Client: The target is a glyoxalase/fosfomycin resistance/dioxygenase domain-containing protein from Bacillota: MNYEVVTFLSMNGRGAEAIDFYTKHLKAQVLFKVTYEDMTRMDPTMVVESGKEQWISHSILQVGVHKIMIAEETMVPKEDYLLGNNVSLCIQSADKEEIEGIYNSLVQDQRTKVISPLGKVIFSESYGIVKDPFGMLIQLNYDERLAK

My starting antibody Fv is: VH: QVQLQQSDAELVKPGASVKISCKASGYIFPEDFMHWVKQKPEQGLEWIGYINIDSGIKKYNEKFKGKATLTADKSSSTAYMQLNSLTSEDSAVYFCKMEFEQYWGQGTTLTVSS VL: DIVMTQSQKFMSTSLGNRVSVTCKASQNVKKYVAWFQQKPGQSPKTLIYSASSRHSGVPDRFTGSGSGTDFTLTINNVQSEDLAEYFCQQQDAAPFTFGGGTKLEIK

Predicted structure:
Amino acid sequence: MNYEVVTFLSMNGRGAEAIDFYTKHLKAQVLFKVTYEDMTRMDPTMVVESGKEQWISHSILQVGVHKIMIAEETMVPKEDYLLGNNVSLCIQSADKEEIEGIYNSLVQDQRTKVISPLGKVIFSESYGIVKDPFGMLIQLNYDERLAK
Amino acid sequence: QVQLQQSDAELVKPGASVKISCKASGYIFPEDFMHWVKQKPEQGLEWIGYINIDSGIKKYNEKFKGKATLTADKSSSTAYMQLNSLTSEDSAVYFCKMEFEQYWGQGTTLTVSS
Amino acid sequence: DIVMTQSQKFMSTSLGNRVSVTCKASQNVKKYVAWFQQKPGQSPKTLIYSASSRHSGVPDRFTGSGSGTDFTLTINNVQSEDLAEYFCQQQDAAPFTFGGGTKLEIK
Repeated sequence: MNYEVVTFLSMNGRGAEAIDFYTKHLKAQVLFKVTYEDMTRMDPTMVVESGKEQWISHSILQVGVHKIMIAEETMVPKEDYLLGNNVSLCIQSADKEEIEGIYNSLVQDQRTKVISPLGKVIFSESYGIVKDPFGMLIQLNYDERLAK
Repeated sequence: QVQLQQSDAELVKPGASVKISCKASGYIFPEDFMHWVKQKPEQGLEWIGYINIDSGIKKYNEKFKGKATLTADKSSSTAYMQLNSLTSEDSAVYFCKMEFEQYWGQGTTLTVSS
Repeated sequence: DIVMTQSQKFMSTSLGNRVSVTCKASQNVKKYVAWFQQKPGQSPKTLIYSASSRHSGVPDRFTGSGSGTDFTLTINNVQSEDLAEYFCQQQDAAPFTFGGGTKLEIK
């Protein structure tokens, strides 16, 4: 198998904010981050609109064992850009305190919307769903079967 | 992890040309730039230029214009530096280095001997 | 061309000590300075970029500081594997010039 699947998040101006949010609440590690200002240092003929210097040209974050890409670029024309609800990140761990900690951190941000409060459900002692400020649905699932 | 693998050491005669390669493996940021750097034992490090492997955008240190030619092959993720009209002053170790991912190649030793 | 000056060509220290390598630019280069480590017989390795950002995998005992014209690489709790030459480079304006290097010896 010679290919990889990576989640790409198009932030359309909110890239830096999203990176900070995921670093803070998901304990993401920024593997690298390139702003529009960084690009103009390499190509001085490149023009960046005032106020967009910190917009994200490219970035990769390590979130647990998964990598996500965050950039401003949209996959469709800007006028067709929409936030969807049929894709989510599912954060799962055999460490119940880790799941609870991530949930509590996420809900401290007043912009986080609780879809299903963290609690016991038929398949997990601790499961919840939130919607982050960027429209991403995040499932939190304590799964003891992941224990080594 | 990204690795930069350079071509083997070269022993060449004055007046010849040589083409040094730098192949990137692992994840490559497609907008990243590959730098080339010269190191002589007594004279430290000198920046030669860069090329973007994907777009072909390049820039040279004026000192190396006409001496060095930078090219890239996008399909193999390989950058190339050709050095022309070689003299003993071109004997050095040459490194490639990524701008944003910040990795260095292992170096290619060039010896120009009459 | 921007001249990068490392005034100390040689430094000697003992294990566990703190050492600082300095680099002075001939003009304002903002934060755009990198620090590299080169061990004998090896290629350079990036330690610090943008004056203070640590590259992935670099121990936190390496720190960078400064802006404008005066920059410092600090190595805390020096270890035997820190025997190397240390170079600064300005990355603000082409040609991207290097300092002359500072060789660190461990007693």

Where do they meet?

Consultant: At target strands carrying Phe32, Val34, His58 and Ile60, and a helix carrying Glu37, Asp38, Met39, Arg41 and Met42. Target residues are unprefixed, while H: and L: mark the antibody's heavy and light chains, each numbered sequentially. All structures and outcomes here are computed, not measured.

Client: Should I expect glutamine in place of H:Glu99 to leave binding intact, or change it?

Consultant: Leave it intact, by prediction, so the baseline, our best design so far, stays. This CDR-H3 residue loses its salt bridge to Arg41 but still touches Met42. A new salt bridge from L:Lys31 to Glu37 may compensate.

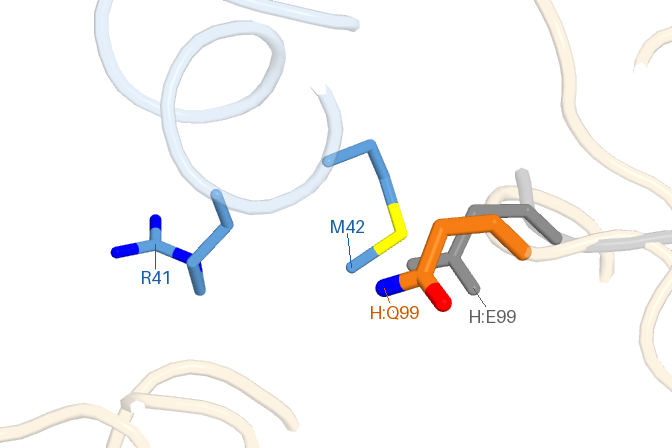
Glutamine in place of H:Glu99 near Arg41 and Met42, with the old side chain gray, the new one orange and target residues blue. These views use one predicted model apiece and draw its polar contacts as dashes; the text counts only contacts that most of the models share.

Client: With leucine in place of H:Phe33, is the binder stronger or weaker?

Consultant: Much weaker, the prediction says. The CDR-H1 ring rests against Met42, and without it no reliable complex emerges. Leucine is also hydrophobic, so the ring's size or flat face probably matters.

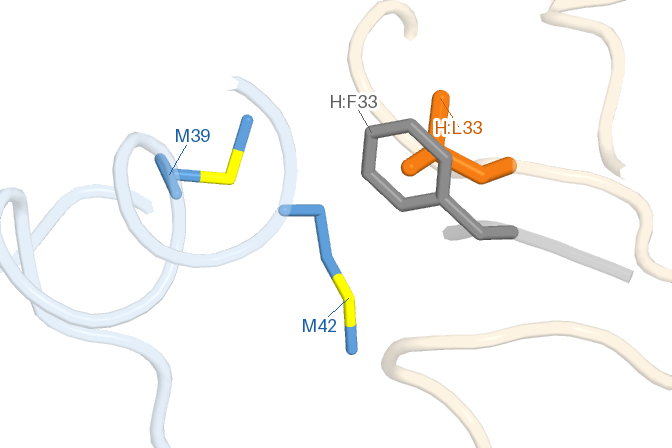
Leucine in place of H:Phe33, with Met39 and Met42.

Client: Are phenylalanine in place of H:Tyr50 and glutamate in place of L:Gln91 expected to enhance affinity or reduce it?

Consultant: They are expected to enhance it, and both enter the baseline. H:Phe50, in CDR-H2, gives up a hydrogen bond to the Met42 backbone but keeps the packing, and L:Phe96 now joins it against Met42. In CDR-L3, L:Gln91 only grazes Arg41, whereas glutamate makes a backbone hydrogen bond with it and brings a complementary charge. Either substitution could account for the gain.

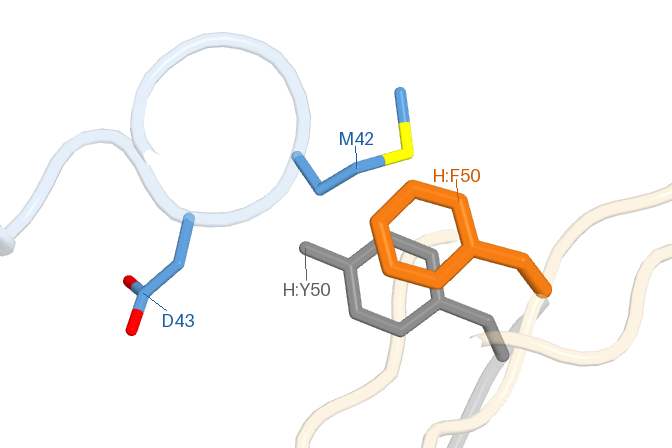
Phenylalanine in place of H:Tyr50, with Met42 and Asp43.

Client: Is glutamine in place of H:Phe100 likely to hurt the interaction?

Consultant: Yes, it likely hurts badly. This CDR-H3 ring lies against Val34, Asp38, Met39 and Met42, linking strand and helix. The variant has no dependable placement, presumably because a polar amide suits that largely greasy surface poorly.

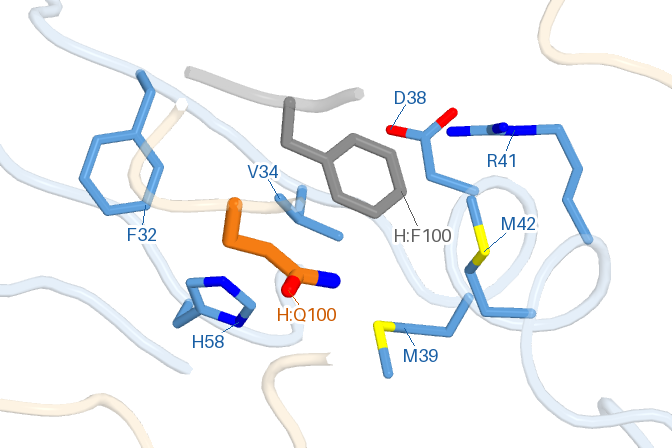
Glutamine in place of H:Phe100, among Phe32, Val34, Asp38, Met39, Met42 and His58.

Client: Does binding change with leucine in place of both H:Phe29 and H:Phe33, valine in place of H:Ile57 and asparagine in place of L:Ser56?

Consultant: It is predicted to change greatly for the worse, leaving no credible arrangement. In the baseline, H:Phe29 of CDR-H1 covers Phe32, Val34, Met39 and His58, while H:Ile57 just brushes Asp43, and L:Ser56 skims Gln29 and Leu31. The H:Phe33 substitution is damaging alone, so the others cannot be judged.

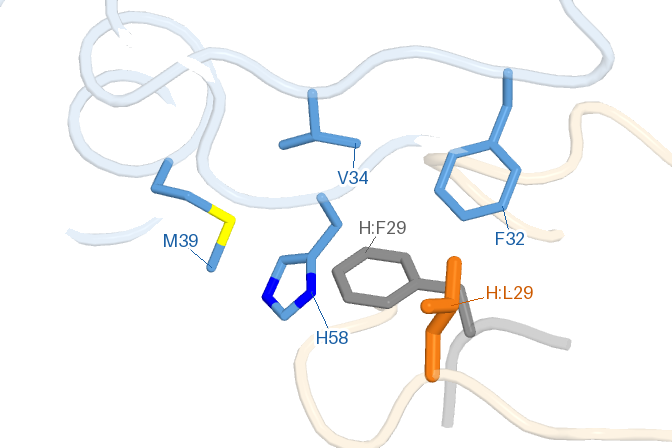
Leucine in place of H:Phe29, laid onto the earlier design's pose, with Phe32, Val34, Met39 and His58.

Client: Stronger or weaker with threonine in place of H:Phe29 and glutamate in place of L:Tyr32?

Consultant: Far weaker in the model, with no trustworthy complex. Threonine is probably too small to cover the strands as the ring does. L:Tyr32, in CDR-L1, hydrogen-bonds to Glu37 and leans on Arg41, and glutamate there could repel Glu37. Both may contribute.

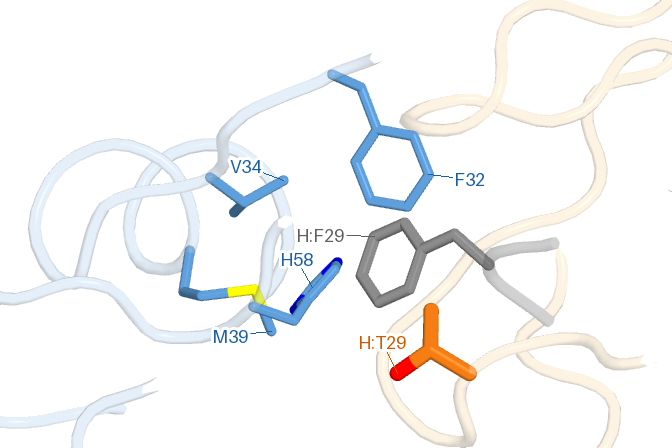
Threonine in place of H:Phe29, with Phe32, Val34, Met39 and His58.

Client: Is methionine in place of H:Ile28 affinity-enhancing or affinity-reducing?

Consultant: Expected to be enhancing, and it joins the baseline. In CDR-H1, isoleucine touches Phe32 and Ile60, while methionine touches Ile60 and Lys67. Its longer, flexible chain seems to reach farther across the strands. H:Ile57 also settles against Asp43.

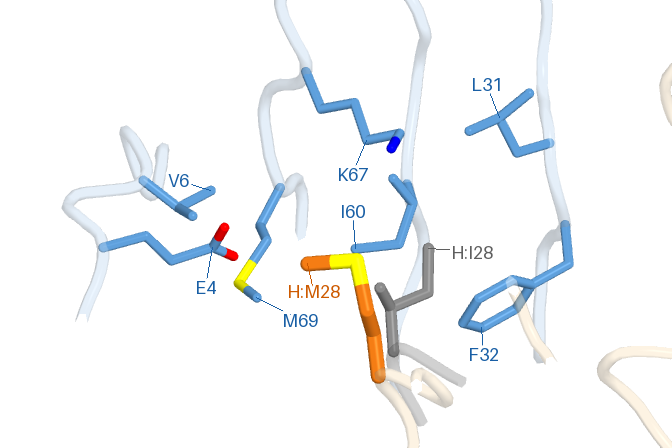
Methionine in place of H:Ile28, with Leu31, Phe32, Ile60 and Lys67.

Client: Would it hurt to put glycine in place of H:Glu31, leucine in place of H:Ile57, glutamine in place of H:Glu99 and asparagine in place of L:Asp92?

Consultant: No, it is predicted to help, and all four carry forward. The contacts do not explain why. H:Gly31, like the glutamate, makes no consistent contact, H:Leu57 still meets Asp43, and L:Asn92 remains at the fringe of Arg41. H:Gln99 keeps Met42 and drops the Arg41 salt bridge. Shedding three negative charges near an acidic helix might help, but no substitution can claim the credit.

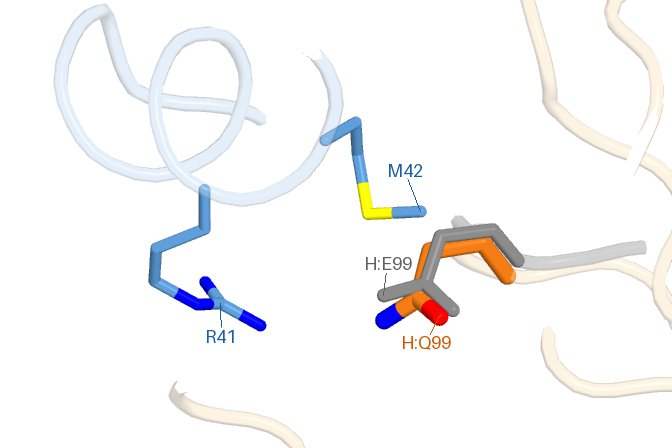
Glutamine in place of H:Glu99, with Arg41 and Met42.

Client: Does binding stay intact with valine in place of both H:Phe33 and H:Phe100, and glutamine in place of both L:Glu91 and L:Asn92?

Consultant: No, the prediction is far worse, with no convincing fit. The baseline rings together cover Val34, Asp38, Met39 and Met42, which short valines probably cannot do. That agrees with the single substitutions at those positions, and obscures any light-chain effect near Arg41.

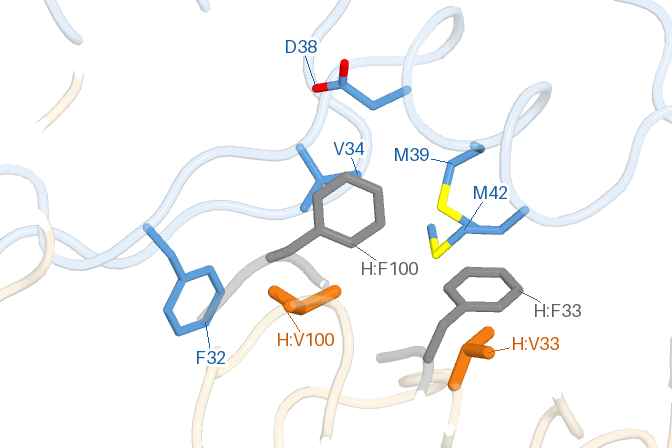
Valine in place of H:Phe33 and H:Phe100, with Val34, Asp38, Met39 and Met42.

Client: Is the design with tyrosine in place of H:Phe50 and glutamate in place of H:Gln99 stronger or weaker?

Consultant: Weaker, as modelled. The hydrogen bond to the Met42 backbone and the Arg41 salt bridge both return. However, H:Met28 loses Leu31 and Lys67, and L:Tyr32 shifts its hydrogen bond from Glu37 to Asp38. The polar bonds may not repay the cost of shedding water and disturbing other contacts.

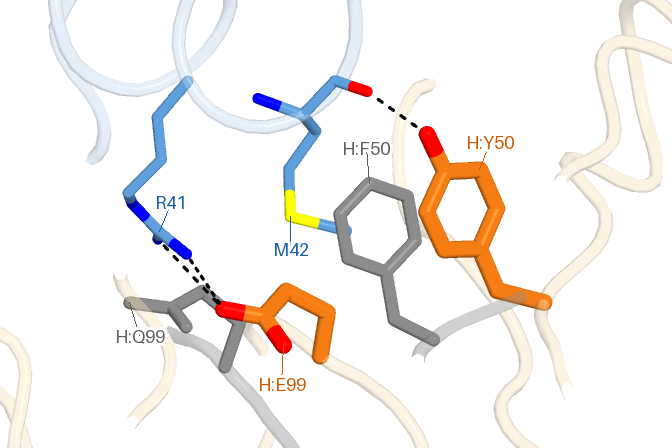
Glutamate in place of H:Gln99 and tyrosine in place of H:Phe50, with Arg41 and Met42.

Client: What is expected for affinity with threonine in place of L:Tyr32?

Consultant: It is expected to fall. Threonine still touches Arg41 but loses both the hydrogen bond and the packing with Glu37. It has a hydroxyl, but apparently lacks the reach.

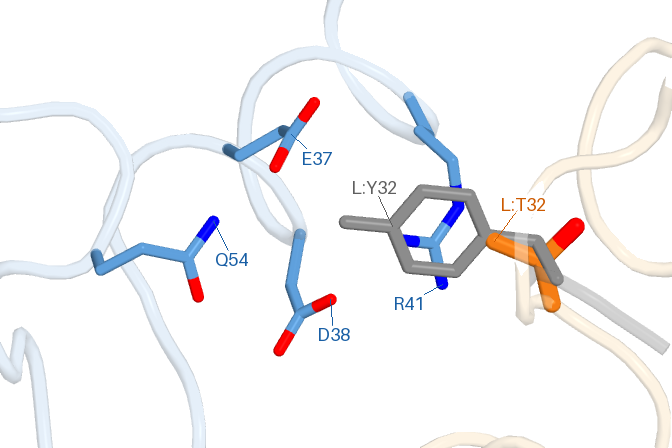
Threonine in place of L:Tyr32, with Glu37, Asp38 and Arg41.

Client: Is lysine in place of H:Glu101 likely to hurt?

Consultant: Yes, it likely does. Both side chains rest on Phe32 from CDR-H3, but H:Phe29 loses Val34 in the variant. The charge reversal may unsettle neighboring loops, though the contacts give no direct cause.

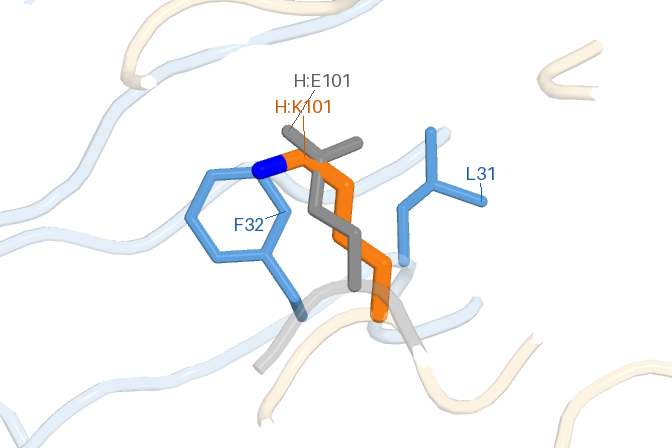
Lysine in place of H:Glu101, with Leu31 and Phe32.

Client: Should I expect a change from asparagine in place of H:Met28, tyrosine in place of both H:Phe29 and H:Phe50, and glycine in place of H:Phe100?

Consultant: Yes, a large predicted change for the worse, and the binder's position becomes uncertain. Baseline H:Met28 spans Leu31, Phe32, Ile60 and Lys67, a poor setting for a short polar residue. The tyrosines add hydroxyls beside the strands and Met42, while glycine removes the H:Phe100 ring. That removal might suffice, but nothing isolates it.

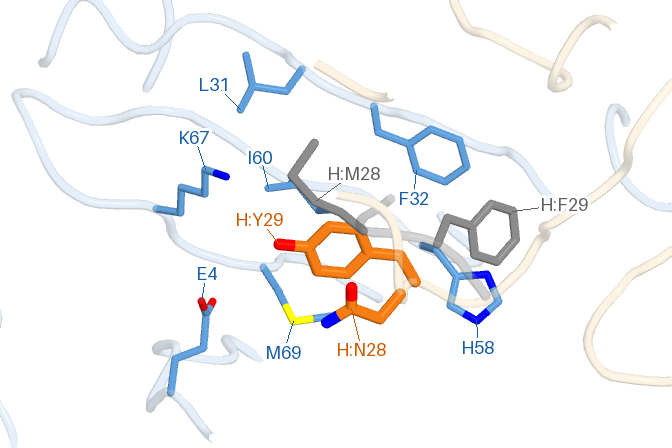
Tyrosine in place of H:Phe29 and asparagine in place of H:Met28, with Leu31, Phe32, His58, Ile60 and Lys67.

Client: Does tryptophan in place of L:Phe96 give a stronger binder or a weaker one?

Consultant: A weaker one, by prediction. Either ring meets Met42 from CDR-L3, and H:Phe100 even gains Met39, so the contacts leave the drop unexplained. The larger ring may crowd the space.

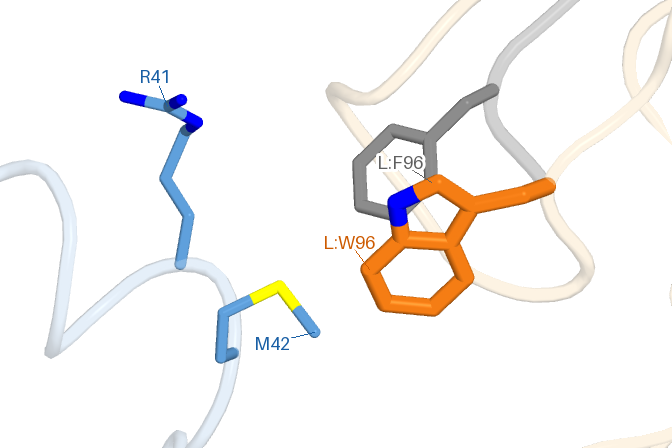
Tryptophan in place of L:Phe96, with Arg41 and Met42.

Client: Would lysine in place of L:Glu91 enhance affinity or reduce it?

Consultant: It is expected to reduce it sharply. The backbone hydrogen bond with Arg41 disappears and lysine hardly reaches that residue, while L:Lys30 brings another positive charge close to it. Repulsion plausibly shifts the binder, since H:Met28 loses Lys67, H:Phe29 loses Val34 and H:Phe100 loses Met42.

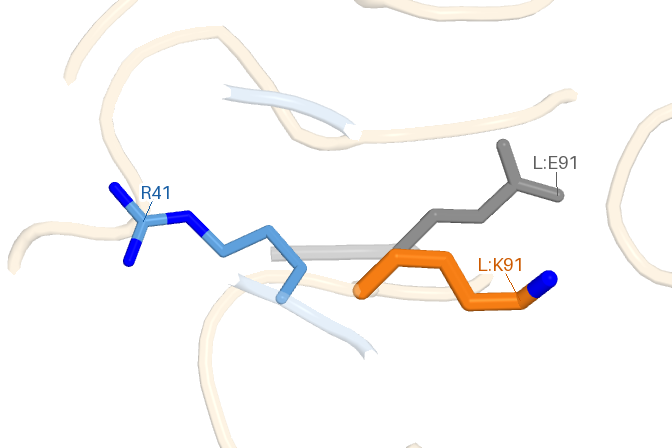
Lysine in place of L:Glu91, with Arg41.

Client: Which design is best overall?

Consultant: The one that adds H:Met28, H:Gly31, H:Phe50, H:Leu57, H:Gln99, L:Glu91 and L:Asn92 to the start. It is predicted to bind far better, with a confidently modelled interface: VH: QVQLQQSDAELVKPGASVKISCKASGYMFPGDFMHWVKQKPEQGLEWIGFINIDSGLKKYNEKFKGKATLTADKSSSTAYMQLNSLTSEDSAVYFCKMQFEQYWGQGTTLTVSS VL: DIVMTQSQKFMSTSLGNRVSVTCKASQNVKKYVAWFQQKPGQSPKTLIYSASSRHSGVPDRFTGSGSGTDFTLTINNVQSEDLAEYFCQQENAAPFTFGGGTKLEIK

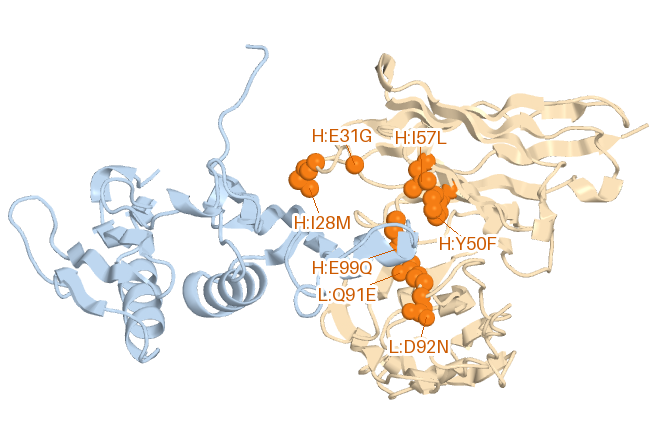
The whole final complex, with the target pale blue, the binder pale orange and side chains that differ from the start as orange spheres.

Client: What does this target want from a binder?

Consultant: The predictions favor aromatic rings around Met42 and the neighboring hydrophobic surface. H:Phe33 and H:Phe100 have the clearest support, joined by H:Phe50 and by L:Phe96, where tryptophan does worse. On the strands, they favor long, flexible H:Met28 and keeping H:Phe29, although that ring is only ever replaced alongside other substitutions. At the helix, they favor L:Tyr32 reaching Glu37 and L:Glu91 beside Arg41, while a salt bridge from H:Glu99 appears dispensable. They argue against shrinking the central rings or making them polar, shortening L:Tyr32, and putting lysine in place of L:Glu91 or H:Glu101.